The target is FlgN, a flagellar biosynthesis protein from Clostridium: MEEKIKQSLKEEIKVLKELLNLLDDQHEFISFKKTFELDKIAIDIEEKCKELAHKEMARRNLIGNTSMKEFIANTKDEELKSVYKEATDLLEEIKLQKDSNDMLIKQVISLTTNMLSILNPDRTPKTYGPYGRR

The binder is an antibody Fv, numbered sequentially along each chain, and starts as: VH: QVQLVQSGAEVKKPGASVKVSCKAFGYNFLRDAIHWVRQAPGQGLEWVGWINPKDGDTRYAQKFQGRVTMTRDTSISTAYMELSRLRSDDTAVYYCARSRKATGVILRSWGQGTMVTVSS VL: DIQMTQSPSSVSASVGDRVTIACQASQYIDDDLNWYQQRPGKAPQLLIYKASTLKSGVPSRFSGSGSGTDFTLTINSLQPEDFATYYCQQGYTDTSTFGGGTKLEIK

A model of the two together, with the target as the first chain:
């Protein structure tokens, strides 16, 4: 049981690292205002999030009614504790990077919308996806 | 924009020390390790070591152990590499570069380089 | 330490050619292999990470492949701006190492 959970967490960690790399790529696309790349990376991030959700479901099915926190608290497997800590640390890094990217997108869209308002007053902002103005 | 800006060129005599700075802009300085890589004239890239700005932890290539010290000042988002007991074969361009520690070493952004010349 | 061996050490090619550069690790490094381009007088720049993922802004004529110990960088339809030195680097350990470099010269 502990070995299966450890393997499942290691697979999840790989997906978390891939997602973090995509968020780093996204940060650069926003900074350089690469509109086509922003649309593509949004799709890639969504697909990676679906992959992560699938891995989380698989892990929950292995552990059953026990929470991961409770399972880790009761194990004597030090490698499993280390792997769990790595996964939670990666989740925190992802949250921070996503928040940073979301804020940067809002700043870029706000500036662009303001300039278009000044230059062409009949052009108003349209509905935007998750990486646009909110 | 993410940017790493290094201190200016240095000319030193054998036996002296040099301290090169690397100031970070456009990202959270504590997030990424700062790696130092050098390149002697006409030669390839040689990894020197890294510092984790969050806790000050370091790792050095064996070749430099005992001669290099890496530090940082988090209040000004700046990393430092000090190389002591300089020899003529330490003449090189010294680069800083950043990598997120959690994803393996991927040197995403590089400083412009600092030329250090060691001559008698 | 993991040794990274690049071949060839230099290559001369014409605009429009396909160029292939090899990199071998002395031990298994999964897909933790990165490629850098360095133009004369400039800092290196990340080109490809994790063996095959192009860094943002890198033209699609660049591609990378491989896993384990054997890796390849390919440039299809070489352009004048592509003459530079190319380095592989393993990111598998935190004591990273570089290949010796491959200088690409345009005839």
């Amino acid at each position: 049981m502990e070995e299966k959970i450890k393997q499942s967490l290691k697979e999840e960690i790989k997906v978390l690292k891939e997602l973090l790399n995509l968020l780093d790529d996204q940060h650069e696309f926003i900074s350089f205002k690469k509109t086509f790349e922003l649309d593509k990376i949004a799709i890639d991030i969504e697909e990676k999030c679906k992959e992560l959700a699938h891995k989380e479901m698989a892990r929950r099915n292995l552990i059953g009614n026990t929470s991961m926190k409770e399972f880790i608290a009761n194990t004597k497997d030090e490698e499993l504790k280390s792997v769990y800590k790595e996964a939670t640390d990666l989740l925190e890094e992802i949250k921070l990077q996503k928040d940073s990217n979301d804020m940067l997108i809002k700043q870029v869209i706000s500036l662009t919308t303001n300039m278009l308002s000044i230059l062409n007053p009949d052009r108003t902002p349209k509905t935007y996806g998750p990486y646009g103005r909110r | 924009q993410v940017q790493l800006v290094q201190s200016g060129a240095e000319v030193k005599k054998p036996g002296a020390s040099v301290k090169v700075s690397c100031k970070a802009f456009g990202y959270n300085f504590l997030r990424d390790a700062i790696h130092w890589v050098r390149q002697a004239p006409g030669q390839g890239l040689e990894w020197v070591g890294w510092i984790n700005p969050k806790d000050g932890d370091t790792r050095y290539a064996q070749k430099f152990q005992g001669r290099v010290t890496m530090t940082r000042d988090t209040s000004i988002s700046t990393a430092y590499m000090e190389l002591s007991r300089l020899r003529s074969d330490d003449t090189a361009v010294y680069y800083c570069a950043r990598s997120r520690k959690a994803t393996g070493v991927i040197l995403r952004s590089w400083g412009q380089g600092t030329m250090v010349t060691v001559s008698s | 330490d993991i040794q990274m061996t690049q071949s060839p050490s230099s290559v001369s090619a014409s605009v429009g050619d396909r160029v292939t550069i090899a990199c071998q690790a002395s031990q298994y490094i999964d897909d933790d292999l990165n490629w850098y381009q360095q133009r004369p007088g400039k800092a290196p720049q990340l080109l490809i990470y994790k063996a095959s993922t192009l860094k943002s802004g890198v033209p699609s004529r660049f591609s990378g492949s491989g896993s384990g110990t054997d890796f390849t960088l390919t440039i299809n339809s070489l352009q004048p701006e592509d003459f530079a030195t190319y380095y592989c680097q393993q990111g598998y350990t935190d004591t990273s190492t570089f290949g010796g470099g491959t200088k690409l010269e345009i005839k």

The site is helical and rich in acids, with target Asp24, Asp25, Glu28 and Glu93 lying among polar Asn21 and Gln97 and hydrophobic Leu20, Phe29 and Leu96. All structures and outcomes here are computed predictions, not laboratory measurements.

Q: Heavy Arg100 touches target Leu20 and Gln97 and forms salt bridges with Asp24 and Glu93. Heavy Arg108 engages target Asn21, Asp24, Asp25 and Glu28, while light Ser56 rests against target Phe29. What follows from heavy p.Arg100Asp and p.Arg108Gln with light p.Ser56Phe?

A: Predicted affinity falls sharply, and no reliable pose emerges. Removing positive charges and adding a negative one probably suits this acidic surface badly, though no swap is isolated.

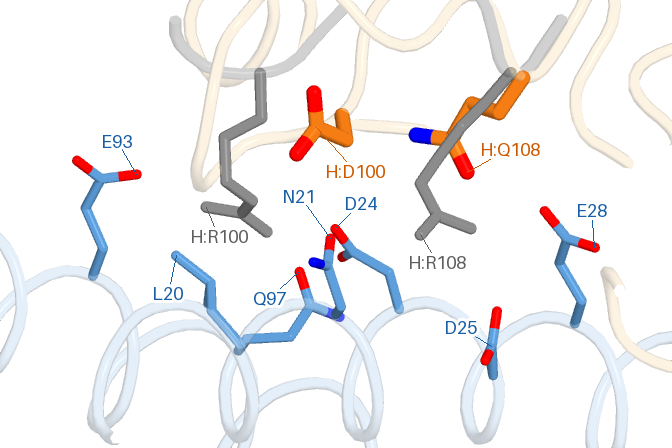
Heavy p.Arg100Asp and p.Arg108Gln overlaid on the earlier pose near target Asp24, Asp25 and Glu93, with old side chains gray, new ones orange and target residues blue. Only one of the repeated predictions is pictured each time, with dashes for its possible hydrogen bonds; the text counts only contacts that most of the models share.

Q: Heavy Thr103, in CDR-H3, nestles against target Lys17, Leu20 and Asn21. What does heavy p.Thr103Ser do alone?

A: It is predicted to impair binding severely, leaving the placement uncertain. Serine keeps the hydroxyl but lacks the methyl group, which likely supplies packing or steadies the loop.

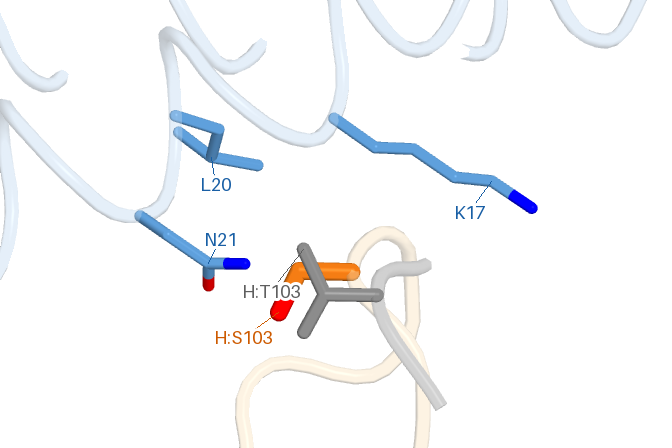
Heavy p.Thr103Ser beside target Lys17, Leu20 and Asn21.

Q: Heavy Arg31, in CDR-H1, pairs with target Asp24 and hydrogen-bonds to Gln97. Heavy Arg100 bridges target Asp24 and Glu93, and light Ser56 meets target Phe29. How do heavy p.Arg31Tyr and p.Arg100Asn fare with light p.Ser56Glu?

A: Predicted affinity drops steeply. New contacts cannot be trusted, but trading arginines for neutral residues while adding glutamate plausibly weakens attraction to the site.

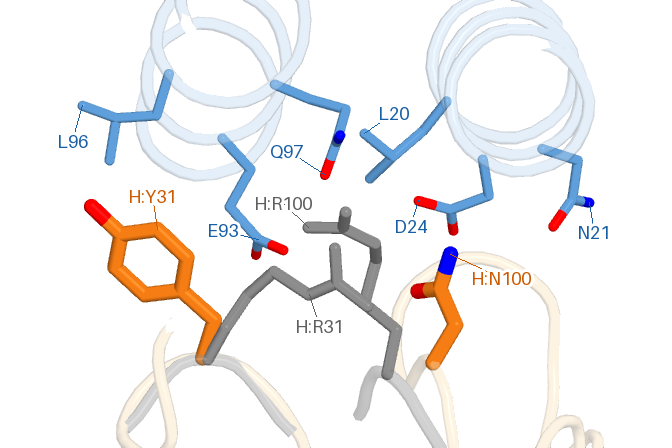
Heavy p.Arg100Asn and p.Arg31Tyr on the earlier pose, near target Asp24, Glu93 and Gln97.

Q: Heavy Ala102 grazes target Lys17, Leu90 and Glu93, heavy Arg100 pairs with target Asp24 and Glu93, and light Lys55, in CDR-L2, pairs with target Glu28. What about heavy p.Arg100Val and p.Ala102Gln with light p.Lys55Tyr?

A: The variant is predicted to impair binding greatly and has no dependable pose. Neither valine nor tyrosine can replace a salt bridge, which may explain the loss.

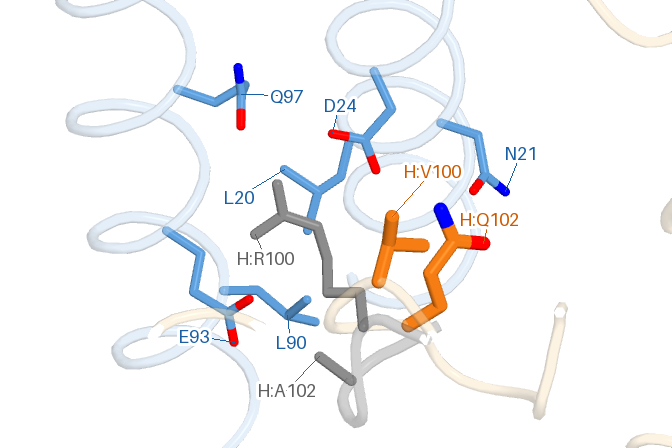
Heavy p.Ala102Gln and p.Arg100Val on the earlier pose, near target Asp24, Leu90 and Glu93.

Q: Heavy Gly26 brushes target His27, and heavy Ala102 skims target Lys17, Leu90 and Glu93. Light Tyr49, in the framework, lies against target Asn21 and hydrogen-bonds to Asp25. What comes of heavy p.Gly26Gln and p.Ala102Lys with light p.Tyr49Gln?

A: Predicted affinity falls a long way, with the geometry unresolved. Extra positive charge evidently does not suffice; crowding or the lost aromatic ring could outweigh it.

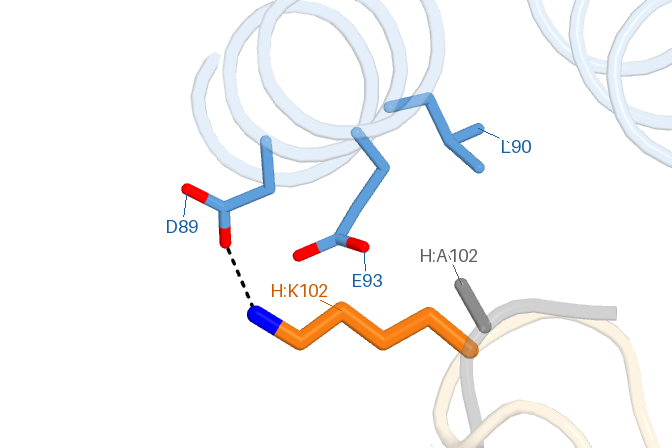
Heavy p.Ala102Lys beside target Asp89, Leu90 and Glu93.

Q: Light Tyr49 contacts target Asn21 and Asp25. How does light p.Tyr49Phe fare by itself?

A: Predicted affinity falls, so the start remains the best design so far. The pose is uncertain, but only the hydroxyl is removed, suggesting that its hydrogen bond to target Asp25 helps.

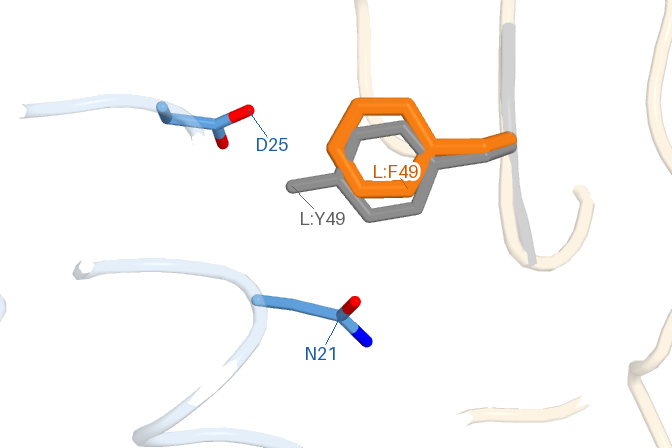
Light p.Tyr49Phe on the earlier pose, near target Asn21 and Asp25.

Q: Heavy Arg31 engages target Asp24 and Gln97, whereas heavy Asn52 (CDR-H2) and Val105 (CDR-H3) make no lasting contact. What results from heavy p.Arg31Phe, p.Asn52Asp and p.Val105Ser?

A: Predicted affinity rises, and all three swaps carry forward. Heavy Phe31 lies against target Glu93 and Leu96, and heavy Thr103 gains a hydrogen bond to target Asn21. Covering the leucine with a ring may repay the lost salt bridge, though the other swaps, still without steady contacts, could contribute indirectly.

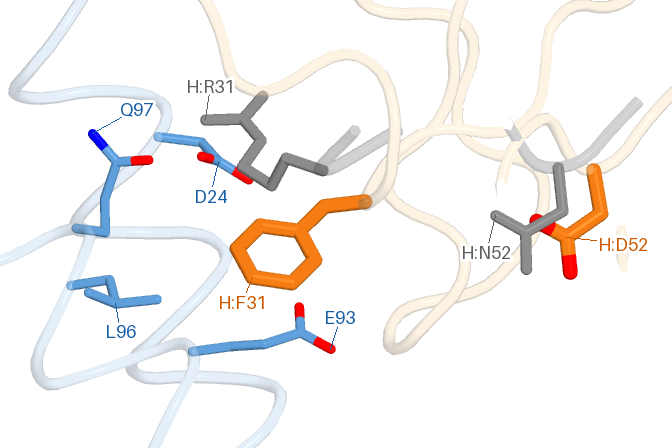
Heavy p.Arg31Phe and p.Asn52Asp with target Asp24, Glu93, Leu96 and Gln97.

Q: Heavy Phe31 now meets target Glu93 and Leu96; heavy Thr103, target Lys17, Leu20 and Asn21; and heavy Arg108, target Asn21, Asp24 and Asp25. What do heavy p.Phe31Tyr, p.Thr103Leu and p.Arg108Phe do?

A: They are predicted to impair binding badly, with no clear placement. A likely cause is that leucine and phenylalanine cannot supply the former side-chain hydrogen bonds and salt bridges.

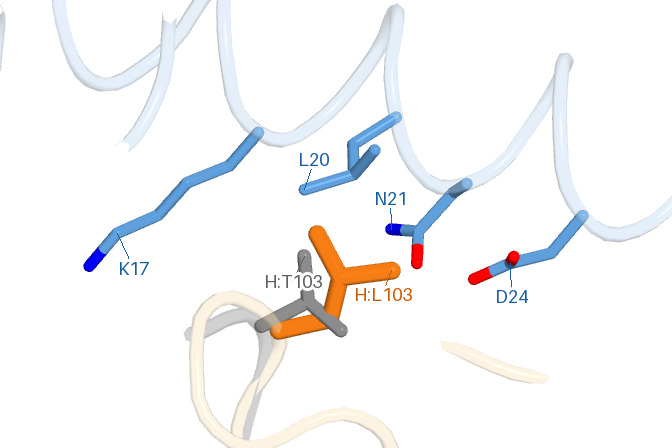
Heavy p.Thr103Leu on the earlier pose, near target Lys17, Leu20 and Asn21.

Q: Heavy Arg100 bridges target Asp24 and Glu93, heavy Ile106 just reaches target Asn21, and light Tyr49 hydrogen-bonds to target Asp25. How about heavy p.Arg100Asn and p.Ile106Thr with light p.Tyr49Phe?

A: Predicted affinity plunges, and the interface is undefined. The light swap has already hurt alone, and losing the arginine probably compounds it.

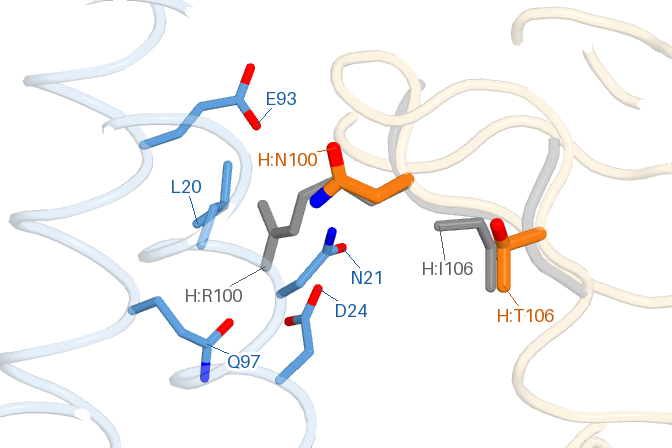
Heavy p.Arg100Asn and p.Ile106Thr on the earlier pose, near target Asn21, Asp24 and Glu93.

Q: Heavy Phe31 covers target Leu96, heavy Ile106 grazes target Asn21, and heavy Arg108 pairs with target Asp24 and Asp25. What follows heavy p.Phe31Met, p.Ile106Trp and p.Arg108Tyr?

A: There is a large fall in predicted affinity. Without a trustworthy pose, lost salt bridges and added CDR-H3 bulk remain only plausible causes.

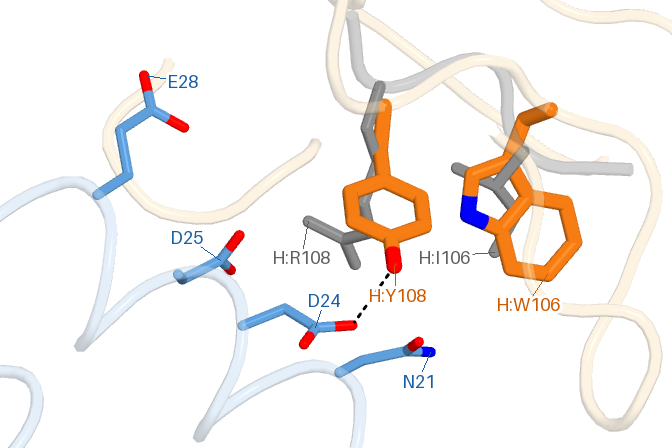
Heavy p.Arg108Tyr and p.Ile106Trp with target Asn21, Asp24, Asp25 and Glu28.

Q: Heavy Gly26 skims target His27, heavy Thr103 fits against target Lys17, Leu20 and Asn21, and light Ser56 touches target Phe29. What about heavy p.Gly26Asn and p.Thr103Gly with light p.Ser56Gly?

A: Predicted affinity falls heavily, and no convincing arrangement appears. The new glycines probably sacrifice packing and loosen their loops.

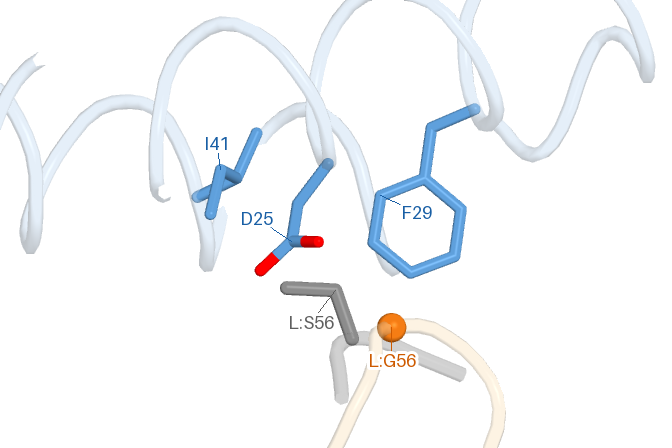
Light p.Ser56Gly on the earlier pose, near target Asp25, Phe29 and Ile41.

Q: Heavy Phe31 adjoins target Leu96, heavy Thr103 hydrogen-bonds to target Asn21, and light Lys55 pairs with target Glu28. How do heavy p.Phe31Trp and p.Thr103Trp fare with light p.Lys55Tyr?

A: Together they are predicted to impair binding severely, leaving contacts unclear. Tryptophan may overfill the threonine's space, and tyrosine lacks the lysine's charge.

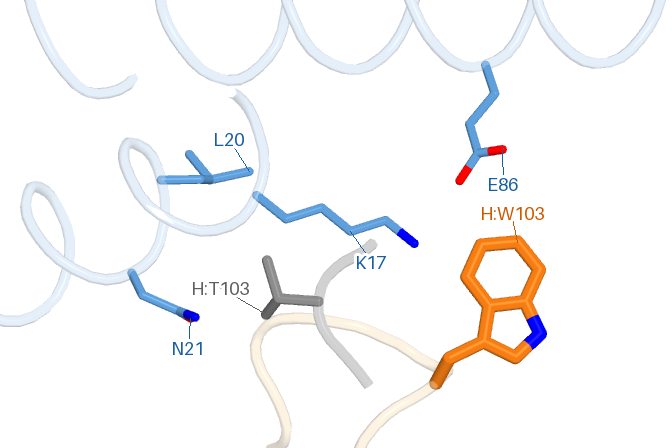
Heavy p.Thr103Trp on the earlier pose, near target Lys17, Leu20, Asn21 and Glu86.

Q: Heavy Phe31 rests on target Glu93 and Leu96, heavy Ala102 brushes target Lys17, Leu20, Leu90 and Glu93, and light Lys55 engages target Glu28. What comes of heavy p.Phe31Lys and p.Ala102Tyr with light p.Lys55Tyr?

A: Predicted affinity drops sharply, with no settled pose. Lost ring packing, crowding at the alanine's position and a missing salt bridge could each contribute.

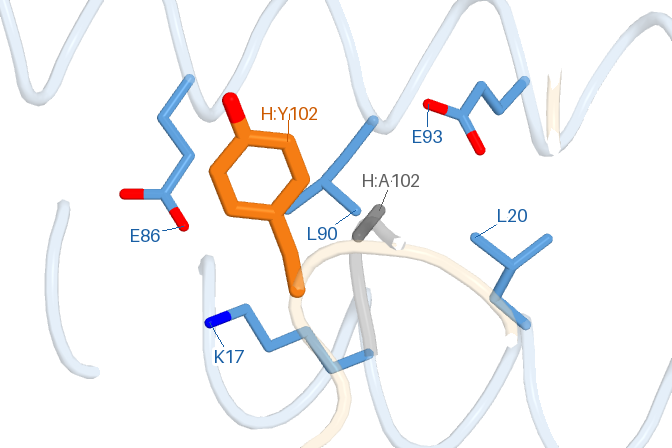
Heavy p.Ala102Tyr on the earlier pose, near target Lys17, Leu20, Leu90 and Glu93.

Q: Heavy Ser99, in CDR-H3, has no persistent target contact. What does heavy p.Ser99Ile do?

A: It is predicted to improve binding and joins the best design so far. The isoleucine makes no steady contact either, yet light Ser56 gains backbone and side-chain hydrogen bonds to target Asp25, while light Tyr49 loses its bond there. The effect appears indirect, perhaps through repositioned loops.

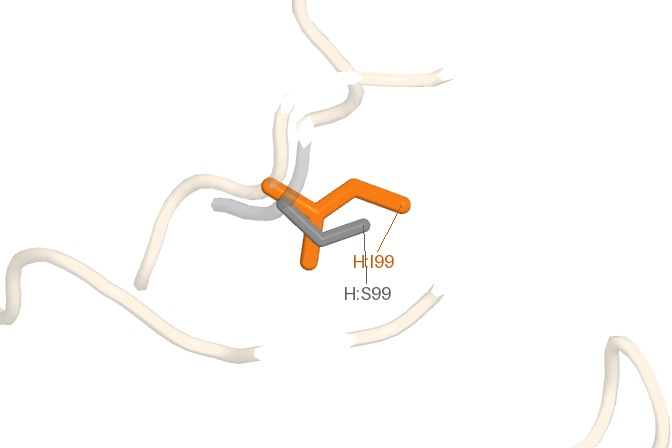
Heavy p.Ser99Ile, with no target residue close enough to draw.

Q: Heavy Phe31 contacts target Glu93 and Leu96, while heavy Ala33 (CDR-H1) and light Ser96 (CDR-L3) lack stable contacts. What results from heavy p.Phe31Arg and p.Ala33Ser with light p.Ser96Thr?

A: Predicted affinity falls. The restored arginine hydrogen-bonds to target Gln97 without recovering its salt bridge, and the other swaps add no lasting contact. Losing the ring's packing seems the likeliest cause, though it is not isolated.

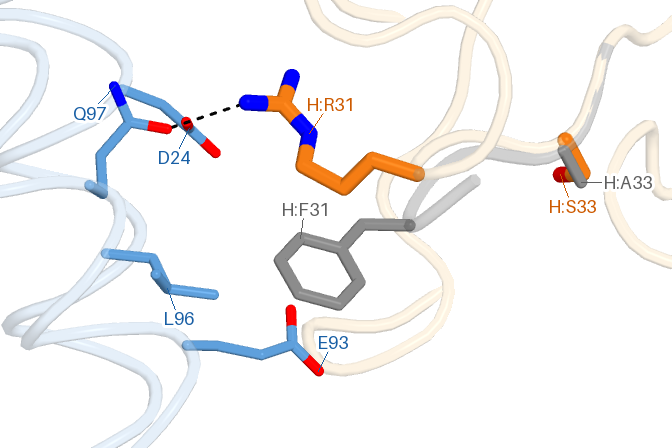
Heavy p.Phe31Arg and p.Ala33Ser with target Asp24, Glu93, Leu96 and Gln97.

Q: Heavy Ala33, heavy Ile106 and light Thr93 (CDR-L3) have no consistent target contact at this stage. How do heavy p.Ala33Ser and p.Ile106Gly fare with light p.Thr93Gly?

A: Predicted affinity rises, and the swaps are kept, although none touches the target steadily. Heavy Ser105 and light Tyr49 gain hydrogen bonds to target Asn21 as heavy Arg108 loses its own. Light Lys55 adds a salt bridge to target Asp25, and heavy Gln1 leaves target Phe32. Glycine may let CDR-H3 settle differently, but the credit cannot be divided.

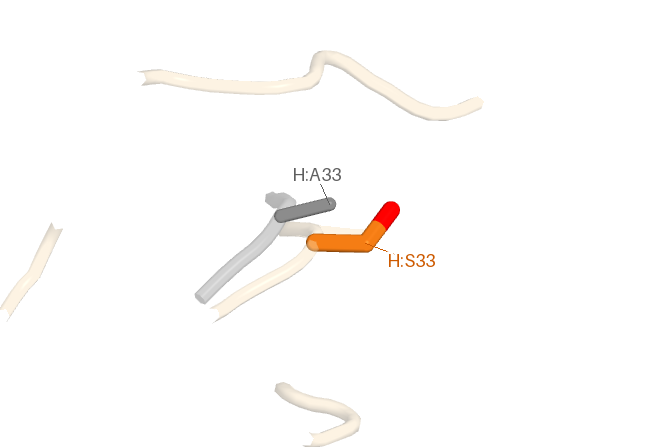
Heavy p.Ala33Ser, with no target residue within drawing range.

This variant is the best overall, with predicted affinity far above the start and a confidently modelled interface: VH: QVQLVQSGAEVKKPGASVKVSCKAFGYNFLFDSIHWVRQAPGQGLEWVGWIDPKDGDTRYAQKFQGRVTMTRDTSISTAYMELSRLRSDDTAVYYCARIRKATGSGLRSWGQGTMVTVSS VL: DIQMTQSPSSVSASVGDRVTIACQASQYIDDDLNWYQQRPGKAPQLLIYKASTLKSGVPSRFSGSGSGTDFTLTINSLQPEDFATYYCQQGYGDTSTFGGGTKLEIK

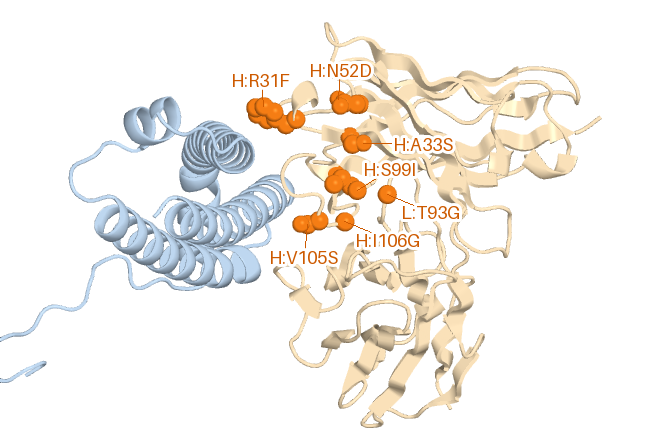
The final complex, with the target pale blue, the binder pale orange and side chains that differ from the start as orange spheres.

The predictions favor positive charges placed against the target's acids: heavy Arg100 at target Asp24 and Glu93, heavy Arg108 at target Asp25, and light Lys55 at target Asp25 and Glu28. They also favor aromatic packing by heavy Phe31 on target Leu96, and a small, branched heavy Thr103 against target Lys17, Leu20 and Asn21. Heavy Tyr27, never varied, adds packing against target Asp24, His27 and Gln97.

Hydroxyl-bearing residues complete the modelled interface, with heavy Ser105 and light Tyr49 at target Asn21 and light Ser56 at target Asp25. Heavy Ile99, and possibly Gly106, seem to help indirectly. The predictions argue against trimming heavy Thr103 or removing the light Tyr49 hydroxyl and, on the weaker evidence of combined swaps, against neutralizing those positive charges or putting bulky residues at heavy positions 102 and 103.